The bacterial DUF7660 domain-containing protein poses a mixed chemical problem: its largely helical site sets acidic side chains beside aromatic and aliphatic ones, so an antibody Fv must accommodate both charge and oily surface. Every structure and binding outcome here is a prediction from modeled complexes, not a measurement.

Target sequence: MIPYDKEIKSKADFLTFLTLYNQDLKSCPEEWSNRDLPSFLDALKEWIEDMEQYYINTKQEVPLDISWKVLSDMLMAARVYE

Starting Fv: VH: QVQLVQSGAEVKKPGASVKVSCKASGYNFTFSSISWVRQAPGQGLEWMGVINSKNNTSYAQKLQGRVTMTTDTSTSTAYMELRSLRSDDTAVYYCARRSLIGLDVWGQGTTVTVSS VL: DIQMTQSPSSLSASVGDRVTITCRASEDINILLSWYQQKPGKAPKLLIYAASNLYTGVPSRFSGSGSGTDFTLTISSLQPEDFATYYCQQFYSGRTFGQGTKLEIK

Folding the sequences together gives this model.
Amino acid sequence: MIPYDKEIKSKADFLTFLTLYNQDLKSCPEEWSNRDLPSFLDALKEWIEDMEQYYINTKQEVPLDISWKVLSDMLMAARVYE
Amino acid sequence: QVQLVQSGAEVKKPGASVKVSCKASGYNFTFSSISWVRQAPGQGLEWMGVINSKNNTSYAQKLQGRVTMTTDTSTSTAYMELRSLRSDDTAVYYCARRSLIGLDVWGQGTTVTVSS
Amino acid sequence: DIQMTQSPSSLSASVGDRVTITCRASEDINILLSWYQQKPGKAPKLLIYAASNLYTGVPSRFSGSGSGTDFTLTISSLQPEDFATYYCQQFYSGRTFGQGTKLEIK
């Protein structure tokens, strides 16, 4: 589960998320396990390979397409996923 | 349901150590950090530090050298240890899930009393 | 460290009143400020995030505004359950709480 209480449904919602997301890296880099581009992209790939279980575990529909919400989930996971 | 459940109250003498646990459930522990916040009787909230699931930490400067935070991902549990206790460490100690929006889920608190 | 100063430190008000609490940061923190409500003996609860967004389940009588250094929490029509202590916290650099504002029944 990504700890964000507002459903991201629009481009505007996603841009607000990105503002907070980008600022989080600047403010708390020590909480990001993947802070360089290679490790971040590796984590993103590994998340995408495994992500169906996350949606099942959180009782959400497994996504068929990349919505703004699914994109935000992918970005949140890439900070810390192996 | 997202939940943080903390260990029970502690009574300690000055100079001792205390270790408080915070067990998470209802979310993927790996993707969030745990912050620790304390509150002395009648006082405001004091941020103590934060730890992610990979044991990366950041501590409040005031507590640097006396505090250690750890996690155990296999049990979804975070720990906070405070050493060399003083009477002014008497407080309620909270864990809280740290998200992009702030501290969105809190534990029930653990009272630590330090007295002679 | 960024210092967060709340005003007032305490406030007495009646049910139905409009209440305003302010929080000032010692440097520009953009919108990276959250508000919390705490009742005696209970853990704090998140009310407002990113300066102006209501957290899930928070009544619409609560609102937040501001950016940069000056932030405001407003309760438009005070209810009996709103008597509590309110804290702001910045998330821009480090983590700093304001000292709190105690809201008491008049």
């Amino acid at each position: 589960m990504i700890p964000y209480d507002k459903e991201i449904k629009s481009k505007a919602d996603f841009l607000t998320f990105l503002t907070l997301y980008n600022q989080d890296l600047k403010s708390c880099p020590e909480e990001w396990s993947n802070r360089d581009l290679p490790s971040f992209l590796d984590a993103l790939k590994e998340w995408i390979e495994d992500m169906e279980q996350y949606y099942i575990n959180t009782k959400q529909e497994v996504p068929l397409d990349i919505s703004w919400k699914v994109l935000s989930d992918m970005l949140m996971a890439a900070r810390v996923y192996e | 349901q997202v939940q943080l459940v903390q260990s029970g109250a502690e009574v300690k003498k000055p100079g001792a150590s205390v270790k408080v646990s915070c067990k998470a459930s209802g979310y993927n522990f790996t993707f969030s950090s745990i912050s620790w916040v304390r509150q002395a009787p009648g006082q405001g909230l004091e941020w103590m530090g934060v730890i992610n699931s990979k044991n990366n930490t950041s501590y409040a400067q005031k507590l640097q050298g006396r505090v250690t935070m750890t996690t155990d991902t296999s049990t979804s549990t975070a720990y906070m240890e405070l050493r060399s206790l003083r009477s002014d460490d008497t407080a309620v100690y909270y864990c809280a899930r740290r998200s992009l929006i702030g501290l969105d889920v809190w534990g029930q608190g653990t009272t630590v009393t330090v007295s002679s | 460290d960024i210092q967060m100063t709340q005003s007032p430190s305490s406030l007495s008000a009646s049910v139905g009143d409009r209440v305003t609490i302010t929080c000032r940061a010692s440097e520009d923190i953009n919108i990276l400020l959250s508000w919390y409500q705490q009742k005696p003996g209970k853990a704090p609860k998140l009310l407002i995030y990113a300066a102006s967004n209501l957290y899930t389940g928070v009544p619409s009588r609560f609102s937040g505004s501001g950016s940069g250094t000056d932030f405001t929490l407003t309760i438009s029509s005070l209810q009996p359950e709103d008597f509590a202590t309110y804290y702001c916290q910045q998330f821009y650099s480090g983590r700093t709480f304001g000292q709190g504002t105690k809201l008491e029944i008049k």

Numbering is sequential along each chain. Binder residues are marked HC (heavy chain) or LC (light chain), and unmarked residues are the target's. Each mutant is built on and compared with the reference, the best design so far.

How does a mutant with LC F91S and LC Y92F compare with the reference? It probably about matches it, so neither swap is kept. In CDR-L3, the serine preserves a backbone hydrogen bond to S27, which needs no particular side chain. LC F92 loses the tyrosine's hold on Q23 and S27, apparently at little net cost.

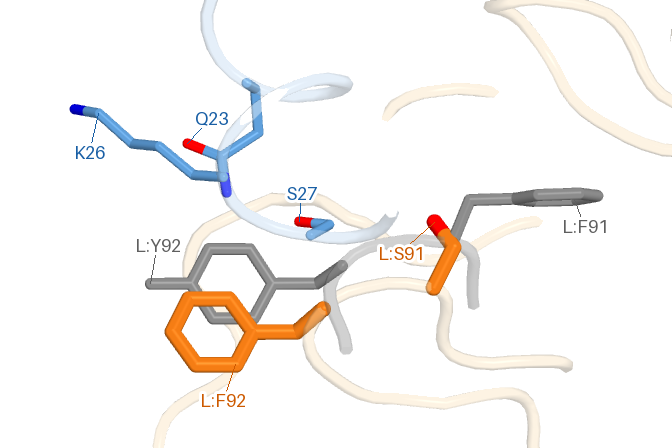
LC F91S and LC Y92F near target Q23, K26 and S27, with old side chains gray, new ones orange and target residues blue. Here and below, any dashes link polar atoms that lie close in one sampled model; some don't hold up in repeat predictions, and the text doesn't count them.

Is binding gained or reduced with HC N28A and HC T30I? It is predicted to be gained, and this mutant becomes the reference. Both polar CDR-H1 residues only grazed the target, whereas HC A28 rests on Y54 and HC I30 on Y81. Nonpolar side chains plausibly suit these aromatic rings better, though either swap could be responsible.

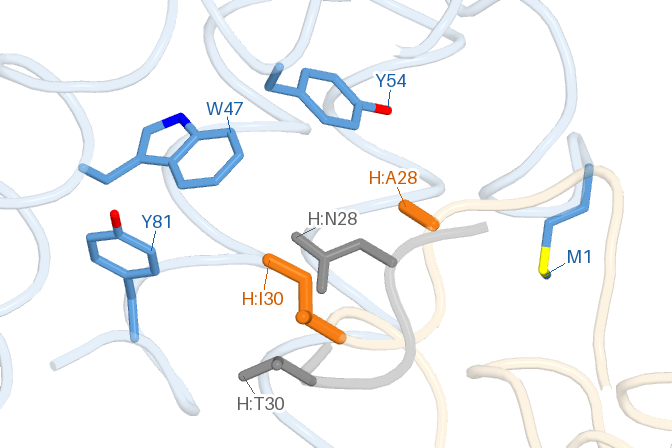
HC N28A and HC T30I with target M1, W47, Y54 and Y81.

What happens to predicted binding with HC K54M and HC I101Y? It likely goes down. In CDR-H2, methionine keeps the lysine's packing against S33, V80 and E82 but cannot form its salt bridge to E82. In CDR-H3, the bulkier tyrosine leaves P3 for L20. Either change could be costly.

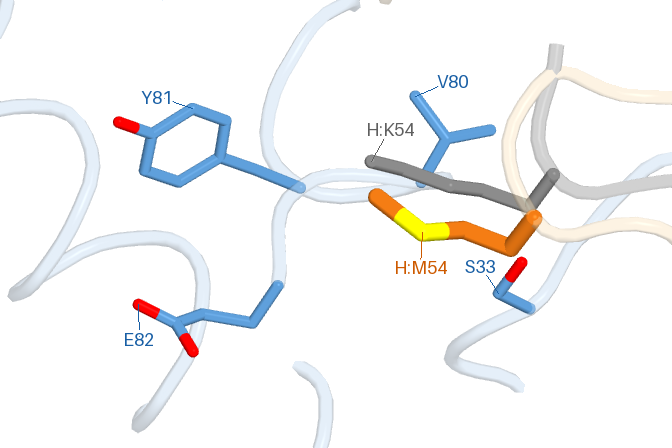
HC K54M beside target S33, V80, Y81 and E82.

Is a mutant with HC N52T and HC L100G worth synthesizing if the goal is tighter predicted binding? No, it is predicted to bind worse. HC L100 in CDR-H3 lies against F17, L20, Y21, D24 and M76, and glycine vacates this mostly hydrophobic patch. In CDR-H2, threonine loses the asparagine's hydrogen bonds to S33 and the backbone of E31.

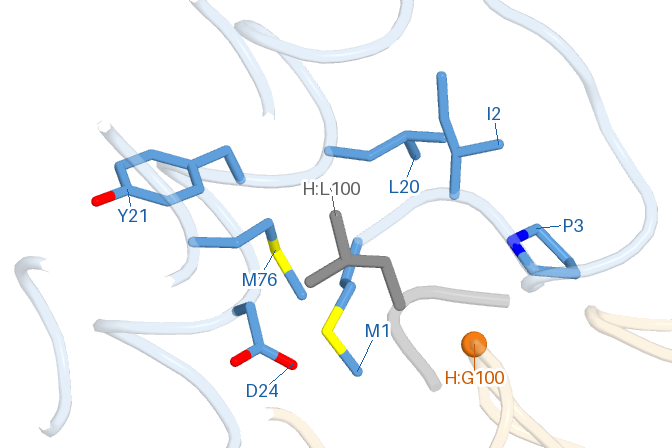
HC L100G with target residues including L20, Y21, D24 and M76.

How do HC R98T and LC F91G affect the binder? This mutant probably underperforms the reference. The CDR-H3 arginine forms salt bridges with both D24 and E31, while the short, neutral threonine forms neither, and the binder shifts position. LC G91 makes a backbone hydrogen bond to S27, so the missing charge seems the likelier cause.

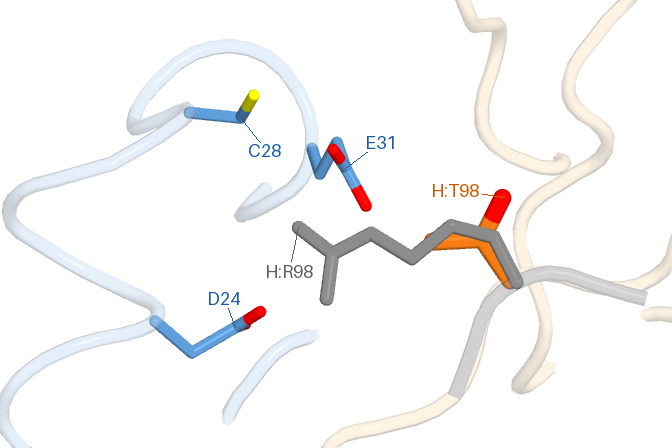
HC R98T near target D24, C28 and E31.

Are HC L100A and LC L32P expected to strengthen or weaken binding? They are predicted to weaken it sharply. No reliable bound arrangement emerges, so the new contacts are unknown. Alanine is presumably too small for the leucine's patch, but the earlier glycine mutant suffered less. That hints that proline also distorts CDR-L1, where LC L32 touched Q23.

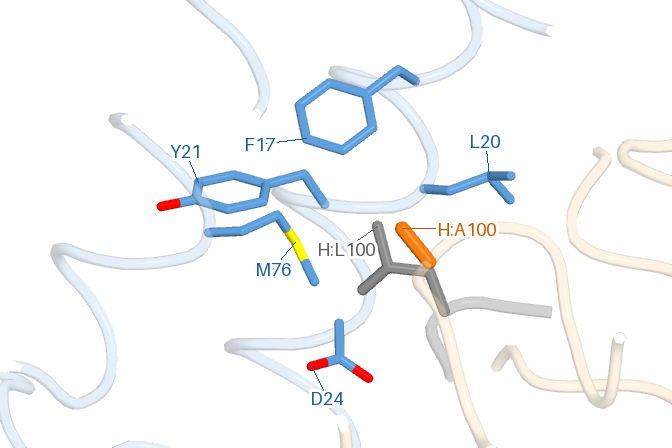
HC L100A shown with target F17, L20, Y21, D24 and M76.

What becomes of modeled binding with HC S33T and HC I101K? It likely falls. The CDR-H1 threonine retains the serine's hydrogen bond to E31 and adds packing there. The lysine gives up the isoleucine's contact with P3 and only brushes D5 and K6, so trading a nonpolar contact for an unpaired charge may be the problem.

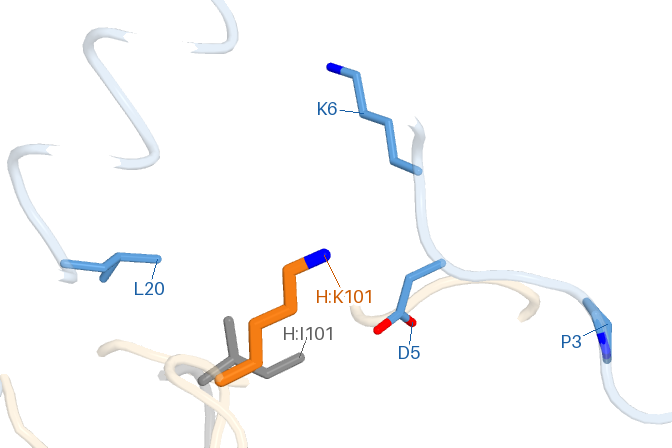
HC I101K with target P3, D5, K6 and L20.

Would HC N52A with HC D104A be worth making? No, it is expected to bind worse. Removing the CDR-H3 aspartate ends a like-charge encounter with D5, which in principle should help. But alanine, like threonine before it, loses both hydrogen bonds of HC N52, and the binder moves. Those bonds may help hold it in place.

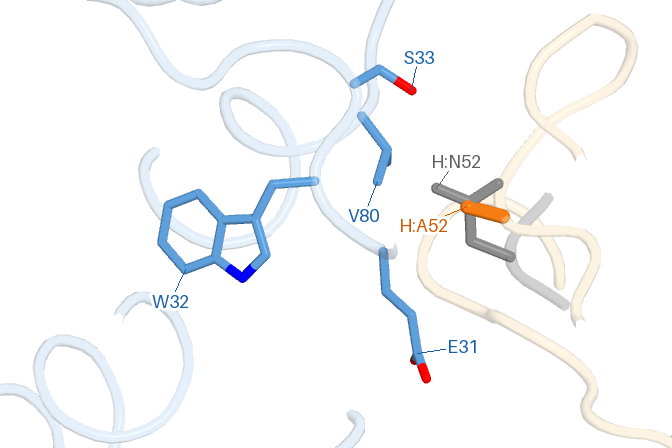
HC N52A near target E31, W32, S33 and V80.

How does a mutant with HC F31W and HC S33A fare? It probably falls short of the reference. In CDR-H1, tryptophan keeps the phenylalanine's contacts with W47, Y54, M76 and A77 and also reaches I2. Alanine, lacking a hydroxyl, loses the hydrogen bond to E31. That loss may outweigh the extra packing, or the larger ring may fit poorly.

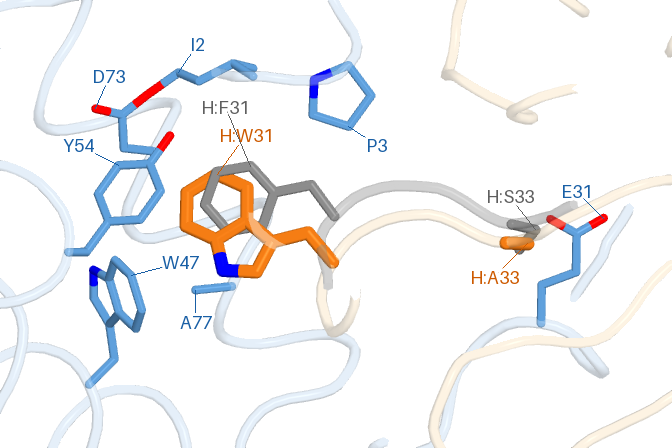
HC F31W and HC S33A with target residues including I2, E31, W47, Y54 and A77.

Is binding gained or reduced with HC K54F and LC Y92K? Reduced, according to the prediction. Phenylalanine picks up Y81 but loses S33 and the salt bridge to E82, while LC K92 keeps the backbone hydrogen bond to S27. As with methionine, a purely hydrophobic side chain may suit this partly acidic spot less well than lysine.

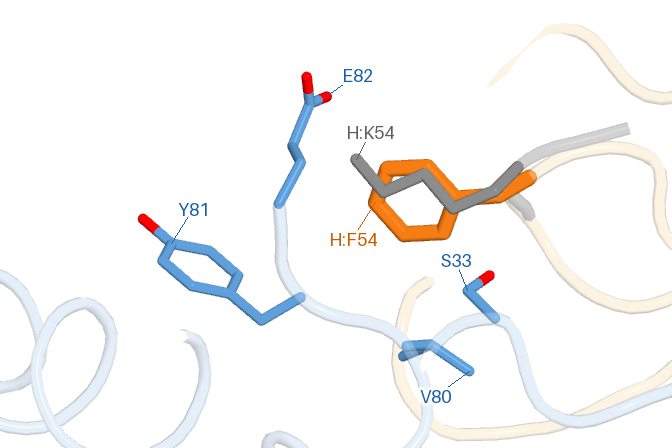
HC K54F beside target S33, V80, Y81 and E82.

What happens to computed binding with HC S58L and LC R95P? It likely drops. The CDR-H2 leucine touches E30 as serine did, offering nothing to its charge. Proline removes the CDR-L3 arginine's salt bridge to E31, makes no lasting contact, and may also constrain the loop.

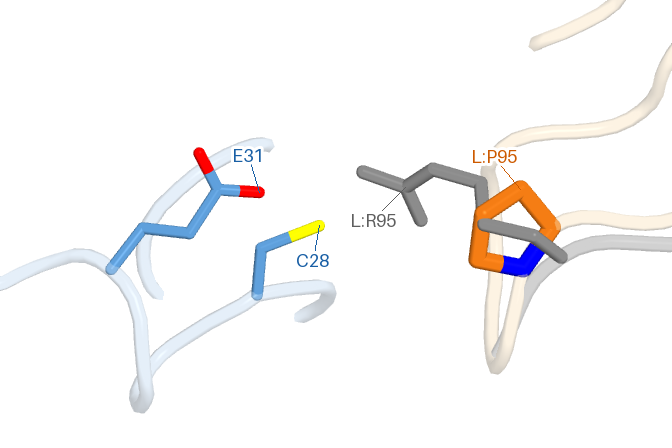
LC R95P near target C28 and E31.

Is a mutant with HC F31E and LC R95Y worth synthesizing? No, its predicted binding is weaker. The glutamate keeps only Y54, losing W47, M76, A77 and a backbone hydrogen bond to R79, as might be expected of a charge on a hydrophobic surface. The tyrosine trades the E31 salt bridge for packing on C28, and the binder sits differently.

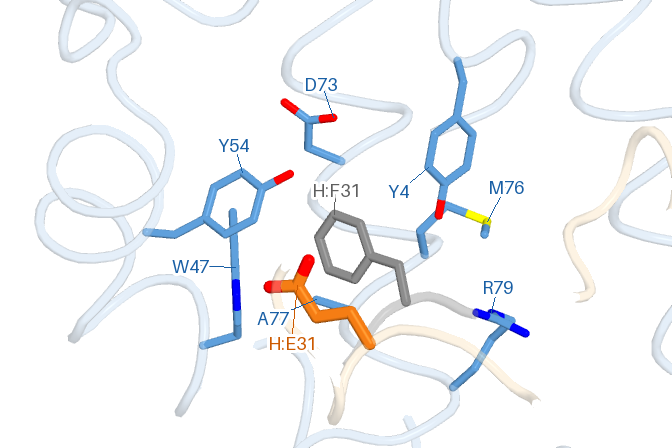
HC F31E with target residues including W47, Y54, M76, A77 and R79.

How do HC F31L and HC R98K affect the binder? This mutant probably outperforms the reference and takes its place. Leucine gives up M76 but keeps W47, Y54, A77 and the backbone bond to R79, so an aromatic ring seems unnecessary. Lysine preserves both salt bridges, to D24 and E31. Elsewhere, HC I101, LC Y55 and LC T56 gain contacts with D5, which may contribute, but neither swap can be credited alone.

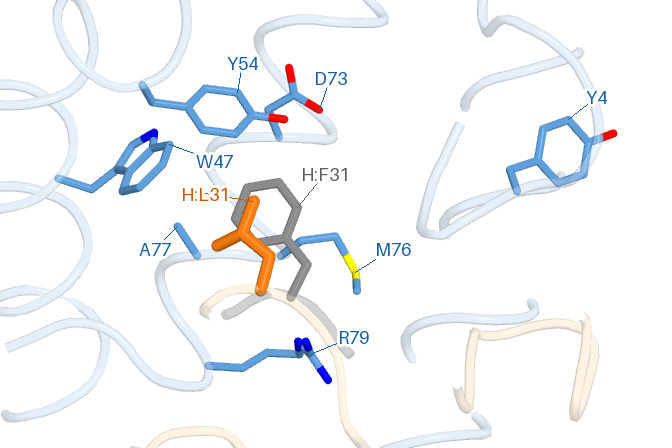
HC F31L with target residues including W47, Y54, M76, A77 and R79.

Does binding rise or fall with HC L31S and LC T56S? It is predicted to fall. HC S31 loses the packing against W47, Y54 and A77 and scarcely reaches R79, again suggesting a need for hydrophobic bulk. In CDR-L2, serine keeps the backbone hydrogen bond to D5 but loses the one made by the threonine side chain.

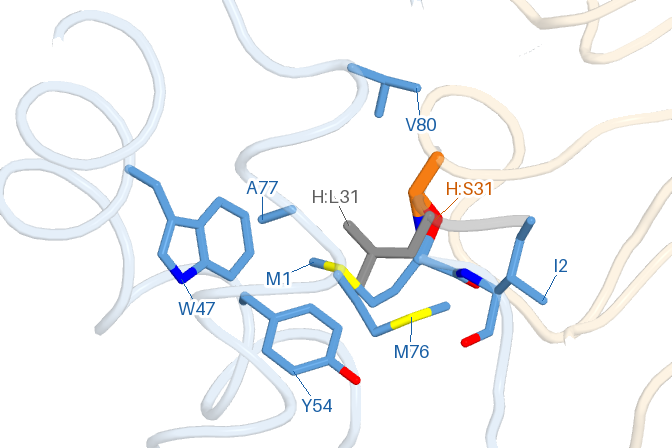
HC L31S with target residues including W47, Y54, M76 and A77.

What happens to predicted binding with HC S58K and LC L32F? It likely goes up, making this mutant the reference. Where serine merely touched E30, lysine forms a salt bridge and also lies against C28. The larger phenylalanine adds T19 to the leucine's Q23 contact, and LC F91 now engages L20 and Q23. Charge pairing and broader packing could both help, even though LC R95 lets go of E31.

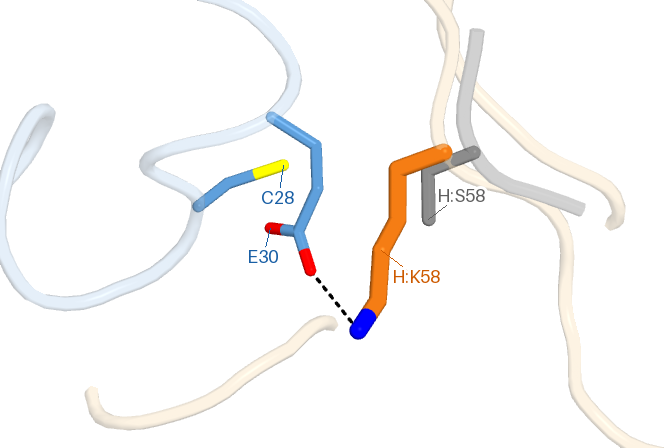
HC S58K near target C28 and E30.

Would HC A28L with HC N52D be worth making? No, it is predicted to bind far worse. Leucine adds W47 to the alanine's Y54 contact, though HC L31 loses Y54. Aspartate cannot donate hydrogen bonds as asparagine does: the bonds to S33 and the E31 backbone disappear, and a negative charge now sits against E31. HC N56 also loses S33. Repulsion on top of lost bonds may explain the size of the drop.

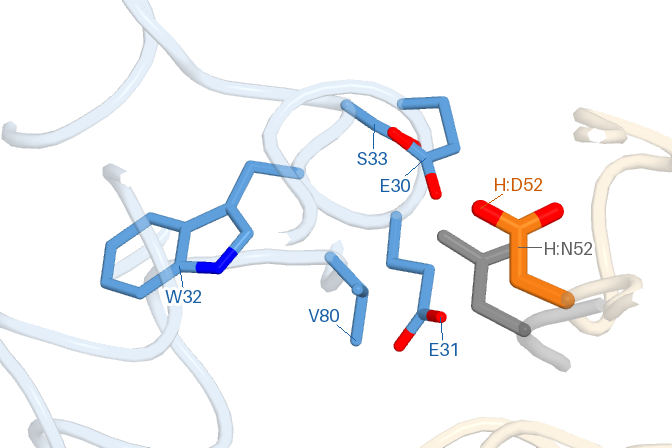
HC N52D with target E30, E31, W32, S33 and V80.

How does a mutant with HC L100I and LC R95H compare? It probably underperforms the reference. Isoleucine, branched closer to the backbone, keeps most of the leucine's patch but misses Y21. LC R95 by now forms a salt bridge with D24 and a hydrogen bond with S27, and the shorter, mostly neutral histidine makes neither. Both losses may count.

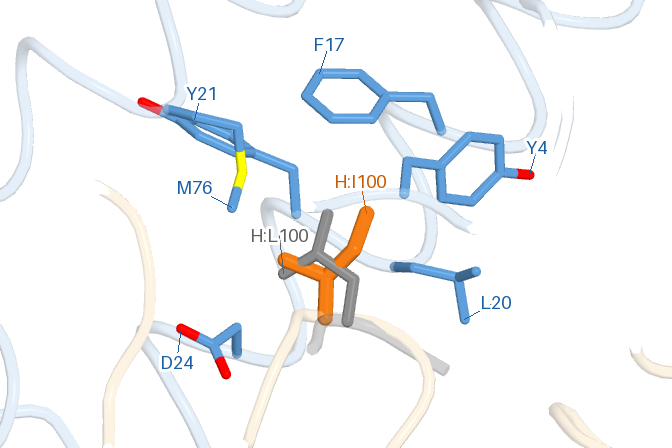
HC L100I with target Y4, F17, L20, Y21, D24 and M76.

The best design overall carries HC N28A, HC T30I, HC F31L, HC S58K, HC R98K and LC L32F. It is predicted to bind far better than the starting Fv, with a confidently modeled interface.

Final Fv: VH: QVQLVQSGAEVKKPGASVKVSCKASGYAFILSSISWVRQAPGQGLEWMGVINSKNNTKYAQKLQGRVTMTTDTSTSTAYMELRSLRSDDTAVYYCARKSLIGLDVWGQGTTVTVSS VL: DIQMTQSPSSLSASVGDRVTITCRASEDINIFLSWYQQKPGKAPKLLIYAASNLYTGVPSRFSGSGSGTDFTLTISSLQPEDFATYYCQQFYSGRTFGQGTKLEIK

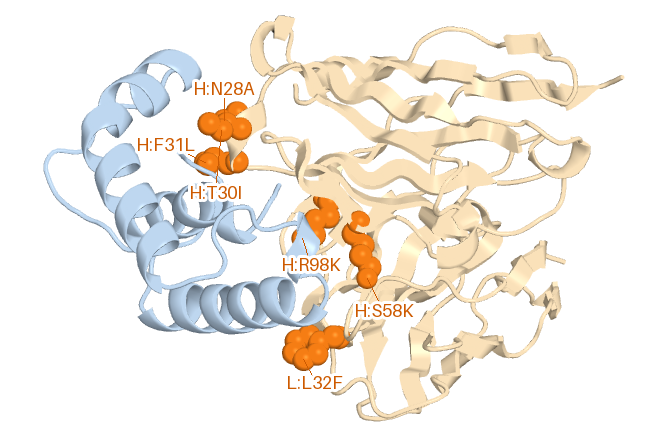
The final complex, with the target pale blue, the binder pale orange and side chains that differ from the start as orange spheres.

Since swaps came in pairs, preferences at single positions remain inferences. The predictions favor two hydrophobic anchors, HC L31 against W47, Y54 and A77 and HC L100 against F17, L20, Y21 and M76. Around them they favor nonpolar support from HC A28, HC I101 and LC F32.

For the acidic residues, they favor long, positive side chains: HC K98 between D24 and E31, HC K58 at E30, and LC R95 at D24. Lysine is also preferred at HC 54, although its E82 salt bridge is absent from the final model. Near E31, HC N52 and HC S33 supply neutral hydrogen-bond donors.

The predictions argue against shrinking either anchor to a tiny residue, neutralizing those positive charges, placing proline at LC 32 or LC 95, or putting an acid at HC 31 or, especially, HC 52.